Editing a minibinder against a bacterial iron-sulfur cluster carrier protein

A tryptophan sits in a loop of this bacterial iron-sulfur cluster carrier protein, amid a hydrophobic patch bordered by charged residues. An 88-residue minibinder lays its three helices across this site. All structures and binding effects here are computed rather than measured, so they may be mistaken.

Target sequence: MSLSTDQIKNALKNVKYPGFTRDIVSFGIVKNVEVNDSNVKVLLVLPKPDPELEEQIKQSVKKTVLQIPGVNGLEINSQARPAKQASAQQKPEEPEEKKLSNIKYFIAVASGKGGVGKSTVAVNLALAASKLRKNVGLMDADIWGPSTPMMMGTNEKPTTTDRKKLNPIQKFGINLMSIGFLISEEDTVIWRGPMVHSAIKQFLEDVDWKDTEYLFVDLPPGTGDSQLSLIQSAPITGGIIVTTPQDVALLDVKRGVQMFRKMNVPVLGIVENMSHLHCPHCSGEIDVFSRGGGFKMAEKFDIPFLGEIPIDPEIRKGGDYGNPIVLSQPESEVAKSFTNIAEQILKKIEEN

Starting binder: SDTEEERRDRRRRFEELMREMQEEYDKAMEDGDFDDADFLMNAMMLFDQMFDSAQAKYNNAGDDEKQRYVNLLESILFLRRPIFDDFL

Co-folded model of the target and the binder:
């Protein structure tokens, strides 16, 4: 029996795409298989160059094909092409054309990098704002940070209305939507930037935000092209930059300001998270890092300094148990800090 | 409660989504639209992973939790349309 291309292709159906259960033949990665006597030639095509992925696939193909009786030689070639230069720049559509809701103010919460507590700040600011205004919502676009469903103490999943609108979760008096609601708890699901962007656009267009008038949008961390694309696609009314004293680097703040200004989004101000610690044994404050870094950056870029949020273990505990500190300890220094910052945000965004 | 017809309908809708994405992926690869093809490959992988995980949770859930995972499965299927439409 001579080797056939079908023999080789059928065997290649046992080669899984790395990290998934679907095989490389079903994904269309195997472009061509040639058999010449006992020599096999396999052409792999990926839509983008990925040397590590190509090596993994090649090793699996090699192992699978060389075990086939009658195969004496194997040549594996891969072809990948750079993305076309013409990813069309998507102009933001007019907010009124896209809106079927009552949302008047979209407040973006951004940071120059991860690890600044941005999502915790966004949750507590939205809740603080809900004490000051009716009809507040929160949209969580940051699936890589702490889970907003966990911080809000809910494992509910959204429902749909006639498969046409997605209903938000209602918790603590606000309407809530998160990419985290679309995954199982404990699952490790890899979201690529364009897919995150598409999901956020859907949350803006196809979620029934009810009577929400103020929507806080917790962006992914960073200031790269994916964040810029999100701001282009959403009718963001104003932006907030969250930083810490340790991470108040001129470059990170500058990039955040530039991101918003490039899209003609007013920068409402800087929030300095984890600014100081109260000594548990005296009334003193402890400045672990540079004092006033956030204020200095606000002055440098001619934007408001909205305030500081102290380090408090109860902030973390609130998030861990789904009982945010603004609600559980409304008279605490921390809760008052969030409330004061929220009031400034609301006043500034309403002035426009 | 969740009926056999509803379960079959969700499976059918998922299979239809995957088939549609595969066809668009094949066309994008043939036409040399490699940005579209890369997006579609990642979308197919994402939806396959999300749906399989949610379905496993549904299968193992007690009767008092099954509705939560019905809602999850329906939300996943809902999300497919805008991702697909916005890119293509």
């Amino acid at each position: 029996m001579s080797l056939s291309t079908d023999q080789i292709k059928n065997a290649l159906k046992n080669v899984k795409y790395p990290g998934f259960t679907r095989d490389i033949v079903s994904f269309g990665i195997v472009k061509n298989v040639e058999v010449n006597d006992s020599n096999v030639k396999v052409l792999l095509v990926l839509p983008k160059p990925d040397p590590e992925l190509e090596e993994q696939i090649k090793q699996s193909v090699k192992k699978t094909v060389l075990q086939i009786p009658g195969v004496n030689g194997l040549e594996i070639n891969s072809q990948a092409r750079p993305a076309k230069q013409a990813s069309a720049q998507q102009k933001p559509e007019e907010p009124e054309e896209k809106k079927l809701s009552n949302i008047k103010y979209f407040i973006a919460v951004a940071s120059g990098k991860g690890g600044v507590g941005k999502s915790t700040v966004a949750v507590n600011l939205a809740l603080a704002a809900s004490k000051l205004r009716k009809n507040v919502g929160l949209m969580d676009a940051d699936i890589w940070g702490p889970s907003t469903p966990m911080m809000m103490g809910t494992n509910e999943k959204p429902t749909t209305t006639d498969r046409k609108k997605l209903n938000p979760i209602q918790k603590f008096g606000i309407n809530l939507m998160s990419i985290g609601f679309l995954i199982s708890e404990e699952d490790t699901v890899i979201w690529r930037g364009p897919m995150v962007h598409s999901a956020i656009k859907q949350f803006l267009e196809d979620v029934d935000w009810k009577d929400t008038e103020y929507l806080f949008v917790d962006l992914p961390p960073g200031t790269g092209d994916s964040q810029l694309s999100l701001i282009q696609s959403a009718p963001i009314t104003g932006g907030i930059i969250v930083t810490t004293p340790q991470d108040v680097a001129l470059l990170d703040v500058k990039r955040g300001v530039q991101m918003f200004r490039k899209m003609n989004v007013p920068v409402l101000g800087i929030v300095e998270n984890m600014s100081h610690l109260h000594c548990p044994h005296c009334s003193g404050e402890i400045d672990v890092f540079s004092r006033g870094g956030g204020f200095k950056m606000a002055e440098k870029f001619d934007i408001p300094f909205l305030g500081e949020i102290p380090i408090d273990p109860e902030i973390r505990k609130g998030g861990d148990y789904g009982n945010p500190i603004v609600l559980s300890q409304p008279e605490s220094e921390v809760a008052k800090s969030f409330t004061n910052i929220a009031e400034q945000i609301l006043k500034k965004i309403e002035e426009n | 409660s969740d009926t056999e017809e509803e379960r079959r309908d969700r499976r059918r809708r998922f299979e239809e989504l995957m088939r549609e994405m595969q066809e668009e992926y094949d066309k994008a690869m043939e036409d040399g639209d490699f940005d579209d093809a890369d997006f579609l490959m990642n979308a197919m992988m994402l939806f396959d992973q999300m749906f399989d995980s949610a379905q496993a949770k549904y299968n193992n859930a007690g009767d008092d939790e099954k509705q939560r995972y019905v809602n999850l499965l329906e939300s996943i299927l809902f999300l497919r349309r805008p991702i697909f439409d916005d890119f293509l």

Every edit is to the binder and is made on the template, meaning the best design so far. The starting binder is the first template.

1. Q: Asp48 in helix 2 only grazes the target's Thr21. What comes of changing aspartate 48 to glutamate? A: Predicted binding is about the same, and the template stays. The longer side chain hydrogen-bonds to the target's Thr21 and Arg22 backbone, but losses elsewhere, including a salt bridge to target Arg192, may cancel the gain.

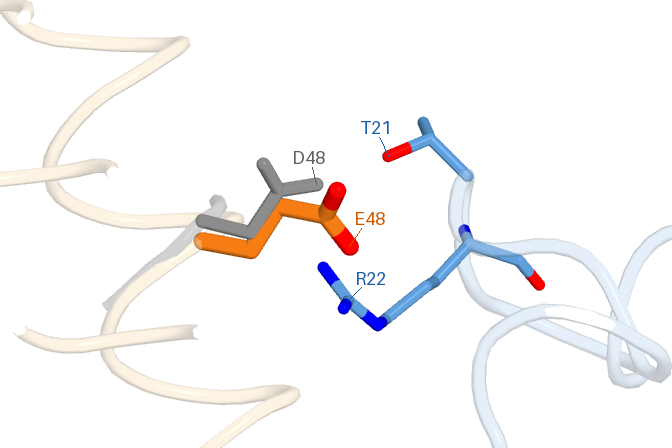
Aspartate 48 (old side chain, gray) to glutamate (new, orange), with target Thr21 and Arg22 (blue). Dashes in these pictures mark polar contacts in a single prediction; some don't hold up in repeat predictions, and the text doesn't count them.

2. Q: In helix 2, Met50 rests against the target's Leu182 and Trp191, while Ser53 hydrogen-bonds to target Asp187. What about methionine 50 to leucine with serine 53 to histidine? A: The pair is predicted to diminish binding and is dropped. No reliable pose emerges. Branched leucine or bulky histidine may fit poorly, but their effects cannot be separated.

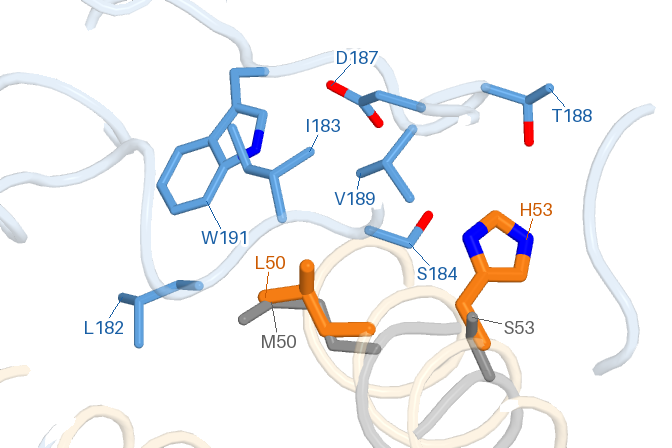
Methionine 50 to leucine and serine 53 to histidine, near target Leu182, Asp187 and Trp191.

3. Q: Binder Gln22 hydrogen-bonds to the target's Arg22 and Ser26, Asn42 to its Arg192, and Ser75 to its Pro158, while Phe34 leans on its Arg81. What follows from glutamine 22 to phenylalanine, phenylalanine 34 to isoleucine, asparagine 42 to isoleucine and serine 75 to alanine? A: This set is predicted to be very harmful, so the template stands. The binder's placement is uncertain, though removing several hydrogen-bonding side chains at once is a plausible cause.

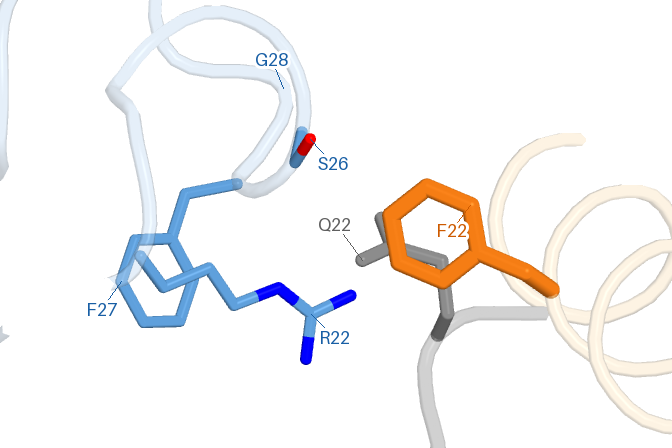
Glutamine 22 to phenylalanine, laid onto the template's pose, with target Arg22, Ser26 and Phe27.

4. Q: How does methionine 50 to phenylalanine fare alone, at the contact with target Leu182 and Trp191? A: It is predicted to diminish binding greatly and is discarded. With no trustworthy pose, the reason is an inference: flexible methionine may mold to a space that a rigid ring cannot enter, which would also fit the leucine result.

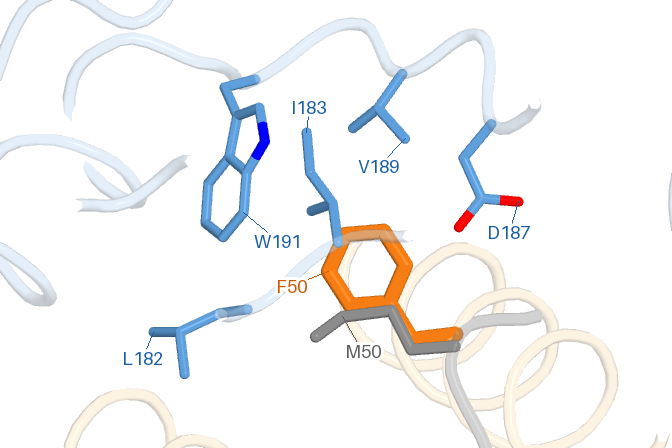
Methionine 50 to phenylalanine, with target Leu182, Val189 and Trp191.

5. Q: Pro82 in helix 3 lies against the target's Gln202. What does proline 82 to arginine do? A: The edit is predicted to boost binding greatly, and this design becomes the template. Arg82 keeps the Gln202 contact and forms a salt bridge with target Asp206. Pairing with this acidic edge probably helps, and replacing proline may also steady the helix.

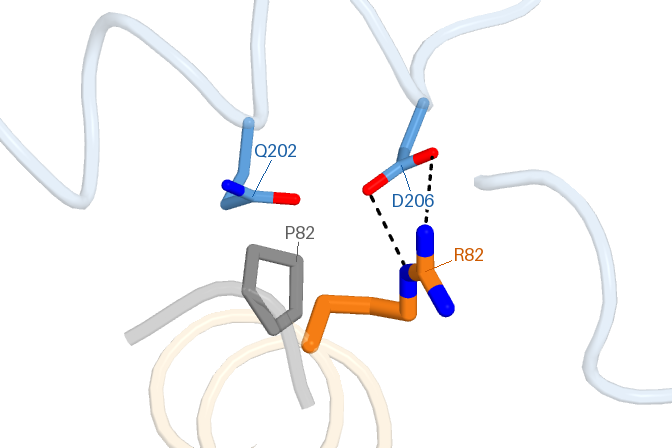
Proline 82 to arginine, with target Gln202 and Asp206.

6. Q: Binder Asp38 pairs with the target's Lys48, Phe39 covers its Pro194, Met195 and Ser198, Ser53 hydrogen-bonds to its Ser184 and Asp187, and Arg68 to its Asn155. What about aspartate 38 to tyrosine, phenylalanine 39 to methionine, serine 53 to threonine and arginine 68 to tyrosine? A: Together they are predicted to be very harmful, and none is kept. The complex cannot be modelled with confidence; losing a salt bridge and an aromatic contact could both contribute.

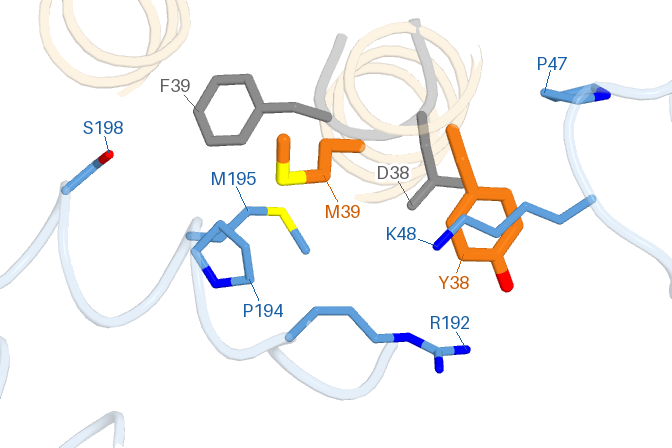
Phenylalanine 39 to methionine and aspartate 38 to tyrosine, near target Lys48, Pro194 and Met195.

7. Q: Binder Met29 touches target Pro47, Phe47 skims target Met195, and Phe39 and Arg82 sit as just described. What results from methionine 29 to leucine, phenylalanine 39 to histidine, phenylalanine 47 to leucine and arginine 82 to lysine? A: The combination is predicted to diminish binding sharply and is set aside. His39 retains only target Pro194, Lys82 makes no bridge to target Asp206, and the leucines contact little. Binder Asp86 also loses target Lys201. These losses probably add up.

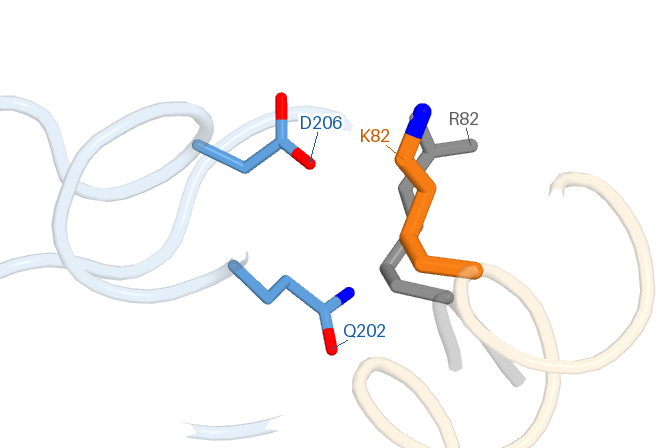
Arginine 82 to lysine, with target Gln202 and Asp206.

8. Q: Binder Met45 nestles against target Tyr17 and Phe20, Arg68 meets target Asn155 and Lys157, and Asp48 and Val70 lack consistent partners. How do methionine 45 to glutamate, aspartate 48 to glutamate, arginine 68 to leucine and valine 70 to alanine fare? A: They are predicted to be harmful, leaving the template unchanged. Glu45 hydrogen-bonds to the target's Thr21, Glu48 pairs with its Arg22, and Leu68 lies along its Glu156 and Lys157. The Tyr17 contact is gone, however, and a charge beside aromatic rings may cost more than the new bonds repay.

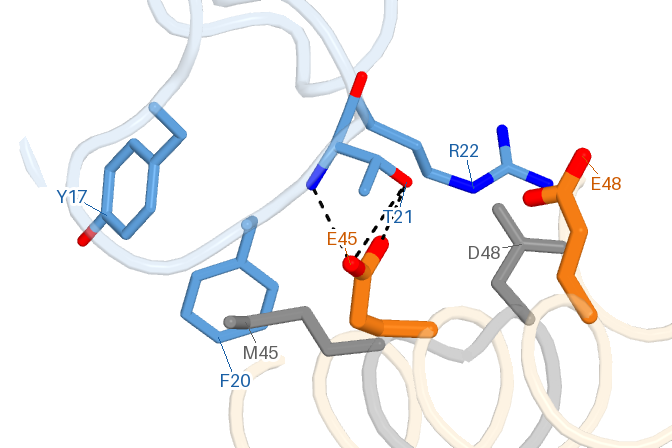
Methionine 45 and aspartate 48 to glutamate, with target Tyr17, Phe20, Thr21 and Arg22.

9. Q: Phe34 in helix 2 leans on target Arg81, and Arg68 in helix 3 hydrogen-bonds to target Asn155. What about phenylalanine 34 to aspartate with arginine 68 to leucine? A: Predicted to be helpful, both edits enter the template. Asp34 just reaches target Arg81, Leu68 rests on target Glu156 and Lys157, and binder Glu15 gains a salt bridge to target Arg22. Making the binder less positive near Arg81 and Lys157 may help, though neither edit earns the credit alone.

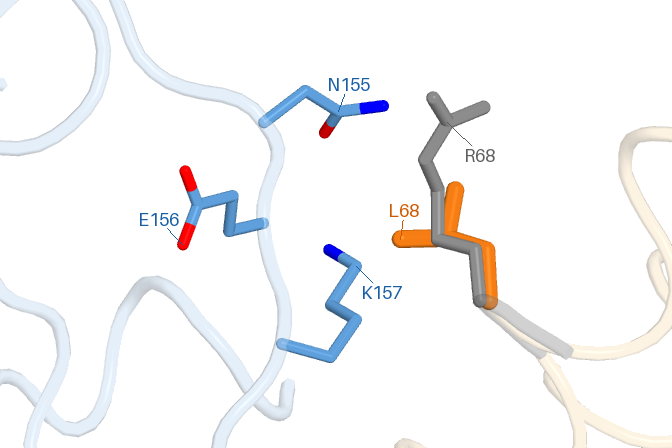
Arginine 68 to leucine, with target Asn155, Glu156 and Lys157.

10. Q: With Leu68 now against target Glu156 and Lys157, what does leucine 68 to histidine change? A: It is predicted to be harmless, with no clear gain, so leucine stays. Histidine keeps both neighbors and adds target Asn155, suggesting that this polar loop does not require a hydrophobic partner.

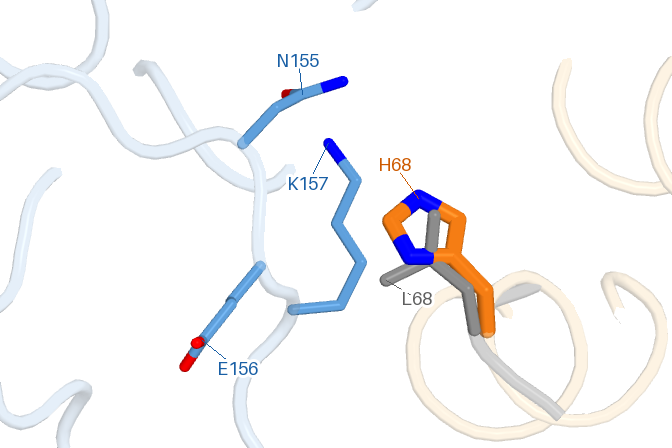
Leucine 68 to histidine, with target Asn155, Glu156 and Lys157.

11. Q: Asp35, near the start of helix 2, has no lasting target contact in the template. What happens with aspartate 35 to methionine? A: This edit is predicted to diminish binding greatly and is not kept. Met35 finds no regular partner either, but the binder shifts and loses contacts with target Arg22 and Gly28. Local contacts do not explain the shift.

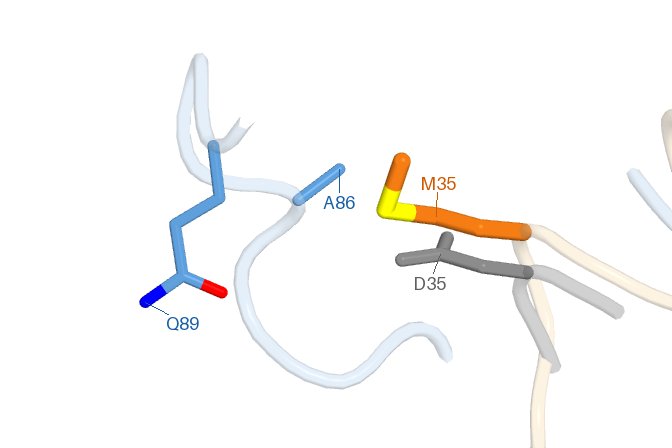
Aspartate 35 to methionine, with target Ala86 and Gln89.

12. Q: At the same unpartnered position, what about aspartate 35 to serine? A: Serine is predicted to be harmless, and the template keeps aspartate. Ser35 also stays clear of the target. The negative charge thus seems dispensable, while being small or polar may matter.

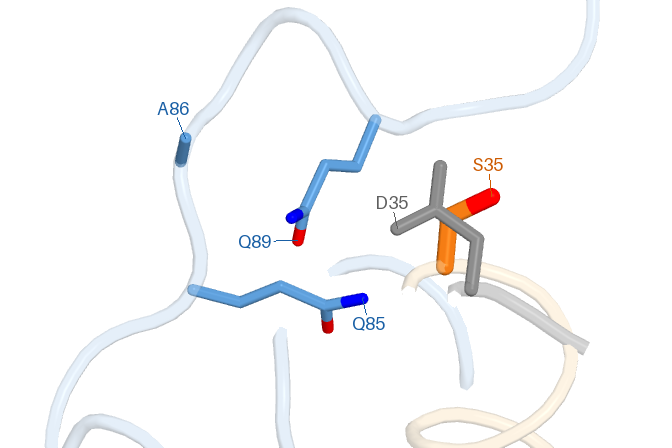
Aspartate 35 to serine, with target Gln85, Ala86 and Gln89.

13. Q: Binder Asn42 hydrogen-bonds to the target backbone at Ile190 and Arg192, and Leu72 touches target Lys157 and Leu182. What follows from asparagine 42 to glutamine with leucine 72 to alanine? A: Predicted binding hardly moves, and the template stands. Gln42 keeps the Arg192 bond and adds target Met195. Ala72 loses Leu182, but binder Ser75 and Ile76 now contact it, perhaps compensating.

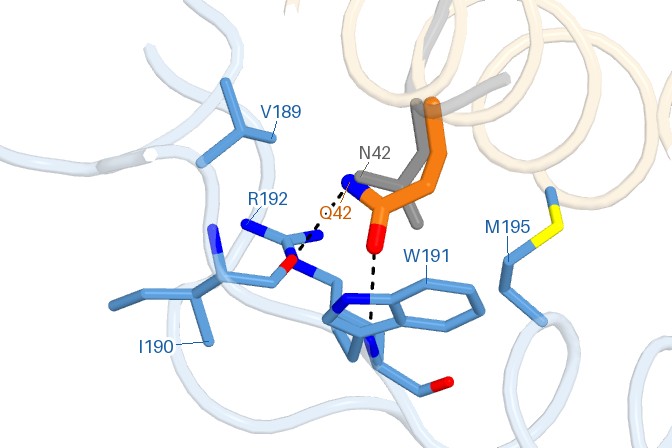
Asparagine 42 to glutamine, with target Ile190, Arg192 and Met195.

14. Q: Ser75 in helix 3 hydrogen-bonds to the backbone of target Pro158. What does serine 75 to alanine do alone? A: The edit is predicted to be harmless but is not adopted. Alanine only brushes target Pro158, Thr160, Leu166 and Leu182. The hydrogen bond appears to contribute little, which points to the other edits in design 3 as the likelier cause of its decline.

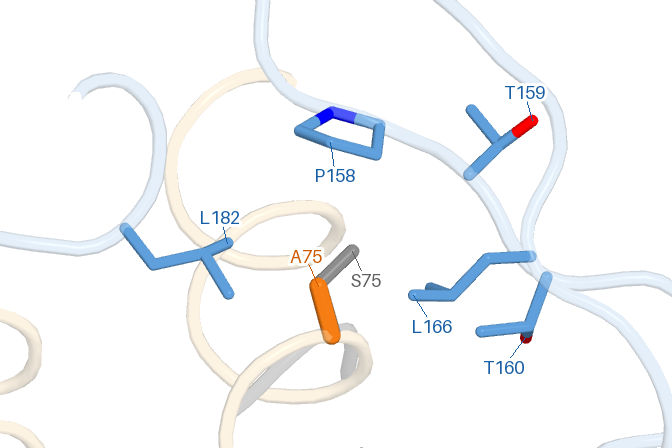
Serine 75 to alanine, with target Pro158, Thr160, Leu166 and Leu182.

15. Q: Binder Asp35 is unpartnered, Asn42 holds the target's backbone at Ile190 and Arg192, Lys57 grazes its Ser184 and Glu186, and Leu72 meets its Lys157 and Leu182. What about aspartate 35 to glutamate, asparagine 42 to arginine, lysine 57 to arginine and leucine 72 to phenylalanine? A: The set is predicted to be very harmful and is dropped. No dependable pose is available. Every side chain grows, so crowding is possible, as is repulsion between Arg42 and target Arg192.

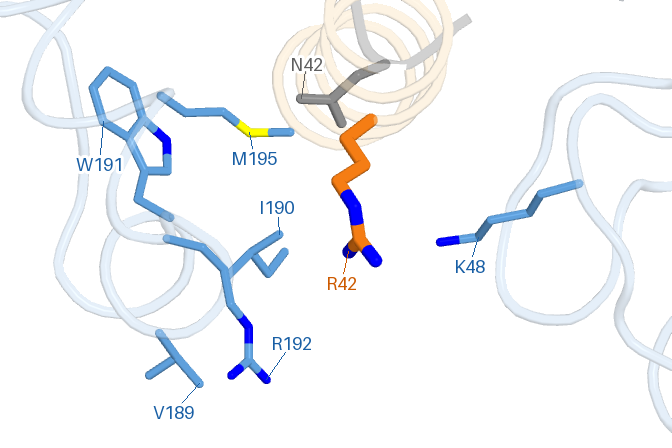
Asparagine 42 to arginine, with target Lys48, Ile190, Arg192 and Met195.

16. Q: Met18 in helix 1 touches target Arg22, Asn42 bonds to target Ile190 and Arg192, and binder Asn60 and Arg80 make no consistent contact. What comes of methionine 18 to phenylalanine, asparagine 42 to glutamine, asparagine 60 to arginine and arginine 80 to phenylalanine? A: These edits are predicted to boost binding, and all join the template. Phe18 spreads over the target's Arg22, Ser26 and Phe27, and Phe80 meets its Trp191. Gln42 keeps the backbone bonds and adds target Met195, while Arg60 skims target Glu186. The new aromatic contacts are a plausible reason, but no edit is isolated.

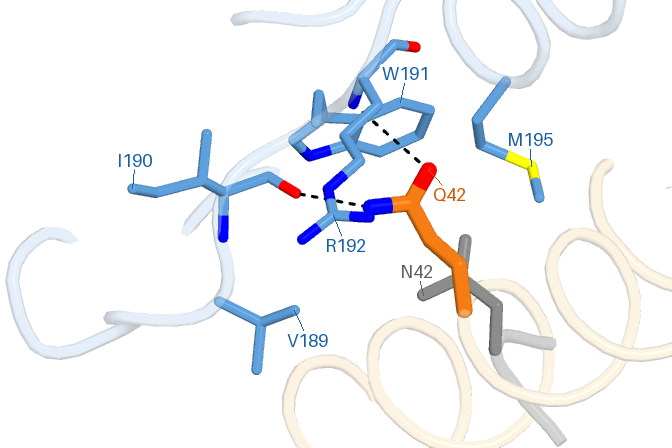
Asparagine 42 to glutamine, with target Ile190, Trp191, Arg192 and Met195.

Design 16 is the best overall, with a confidently modelled interface and far better predicted binding than the start. It carries Phe18, Asp34, Gln42, Arg60, Leu68, Phe80 and Arg82.

Final binder: SDTEEERRDRRRRFEELFREMQEEYDKAMEDGDDDDADFLMQAMMLFDQMFDSAQAKYNRAGDDEKQLYVNLLESILFLFRRIFDDFL

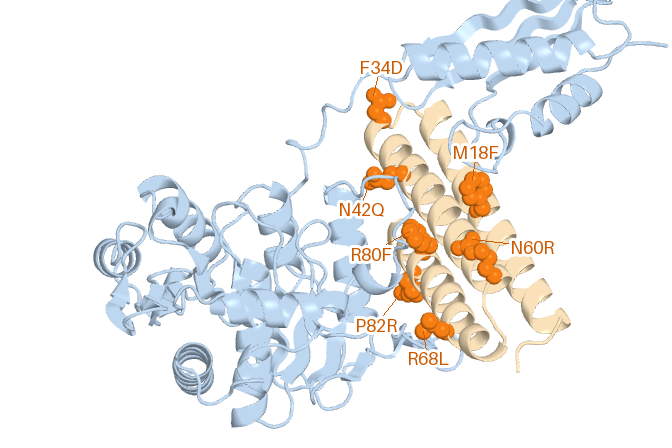
The final complex, with the target pale blue, the binder pale orange and side chains that differ from the start as orange spheres.

The predictions favor hydrophobic cover for the target's Leu182, Trp191 and Met195, supplied by binder Phe39, Leu46, Met50, Leu79, Phe80 and Ile83, with flexible methionine preferred at 50. The target's aromatic patch of Tyr17, Phe20 and Phe27 is likewise met by nonpolar residues, including binder Phe18 and Met45. At position 42, an amide side chain suits the target's loop backbone.

Around the rim, the predictions favor complementary charge. Arginine at 82, facing target Asp206, is the only gain traced to a single edit. Acidic binder residues face the target's Arg22, Arg81 and Lys201, while position 68 accepts leucine or histidine and position 75 serine or alanine.

The clearest things to avoid are phenylalanine at 50, methionine at 35 and proline at 82. Glutamate at 45, isoleucine or arginine at 42 and lysine at 82 also look unfavorable in the predictions, though each appears only alongside other edits.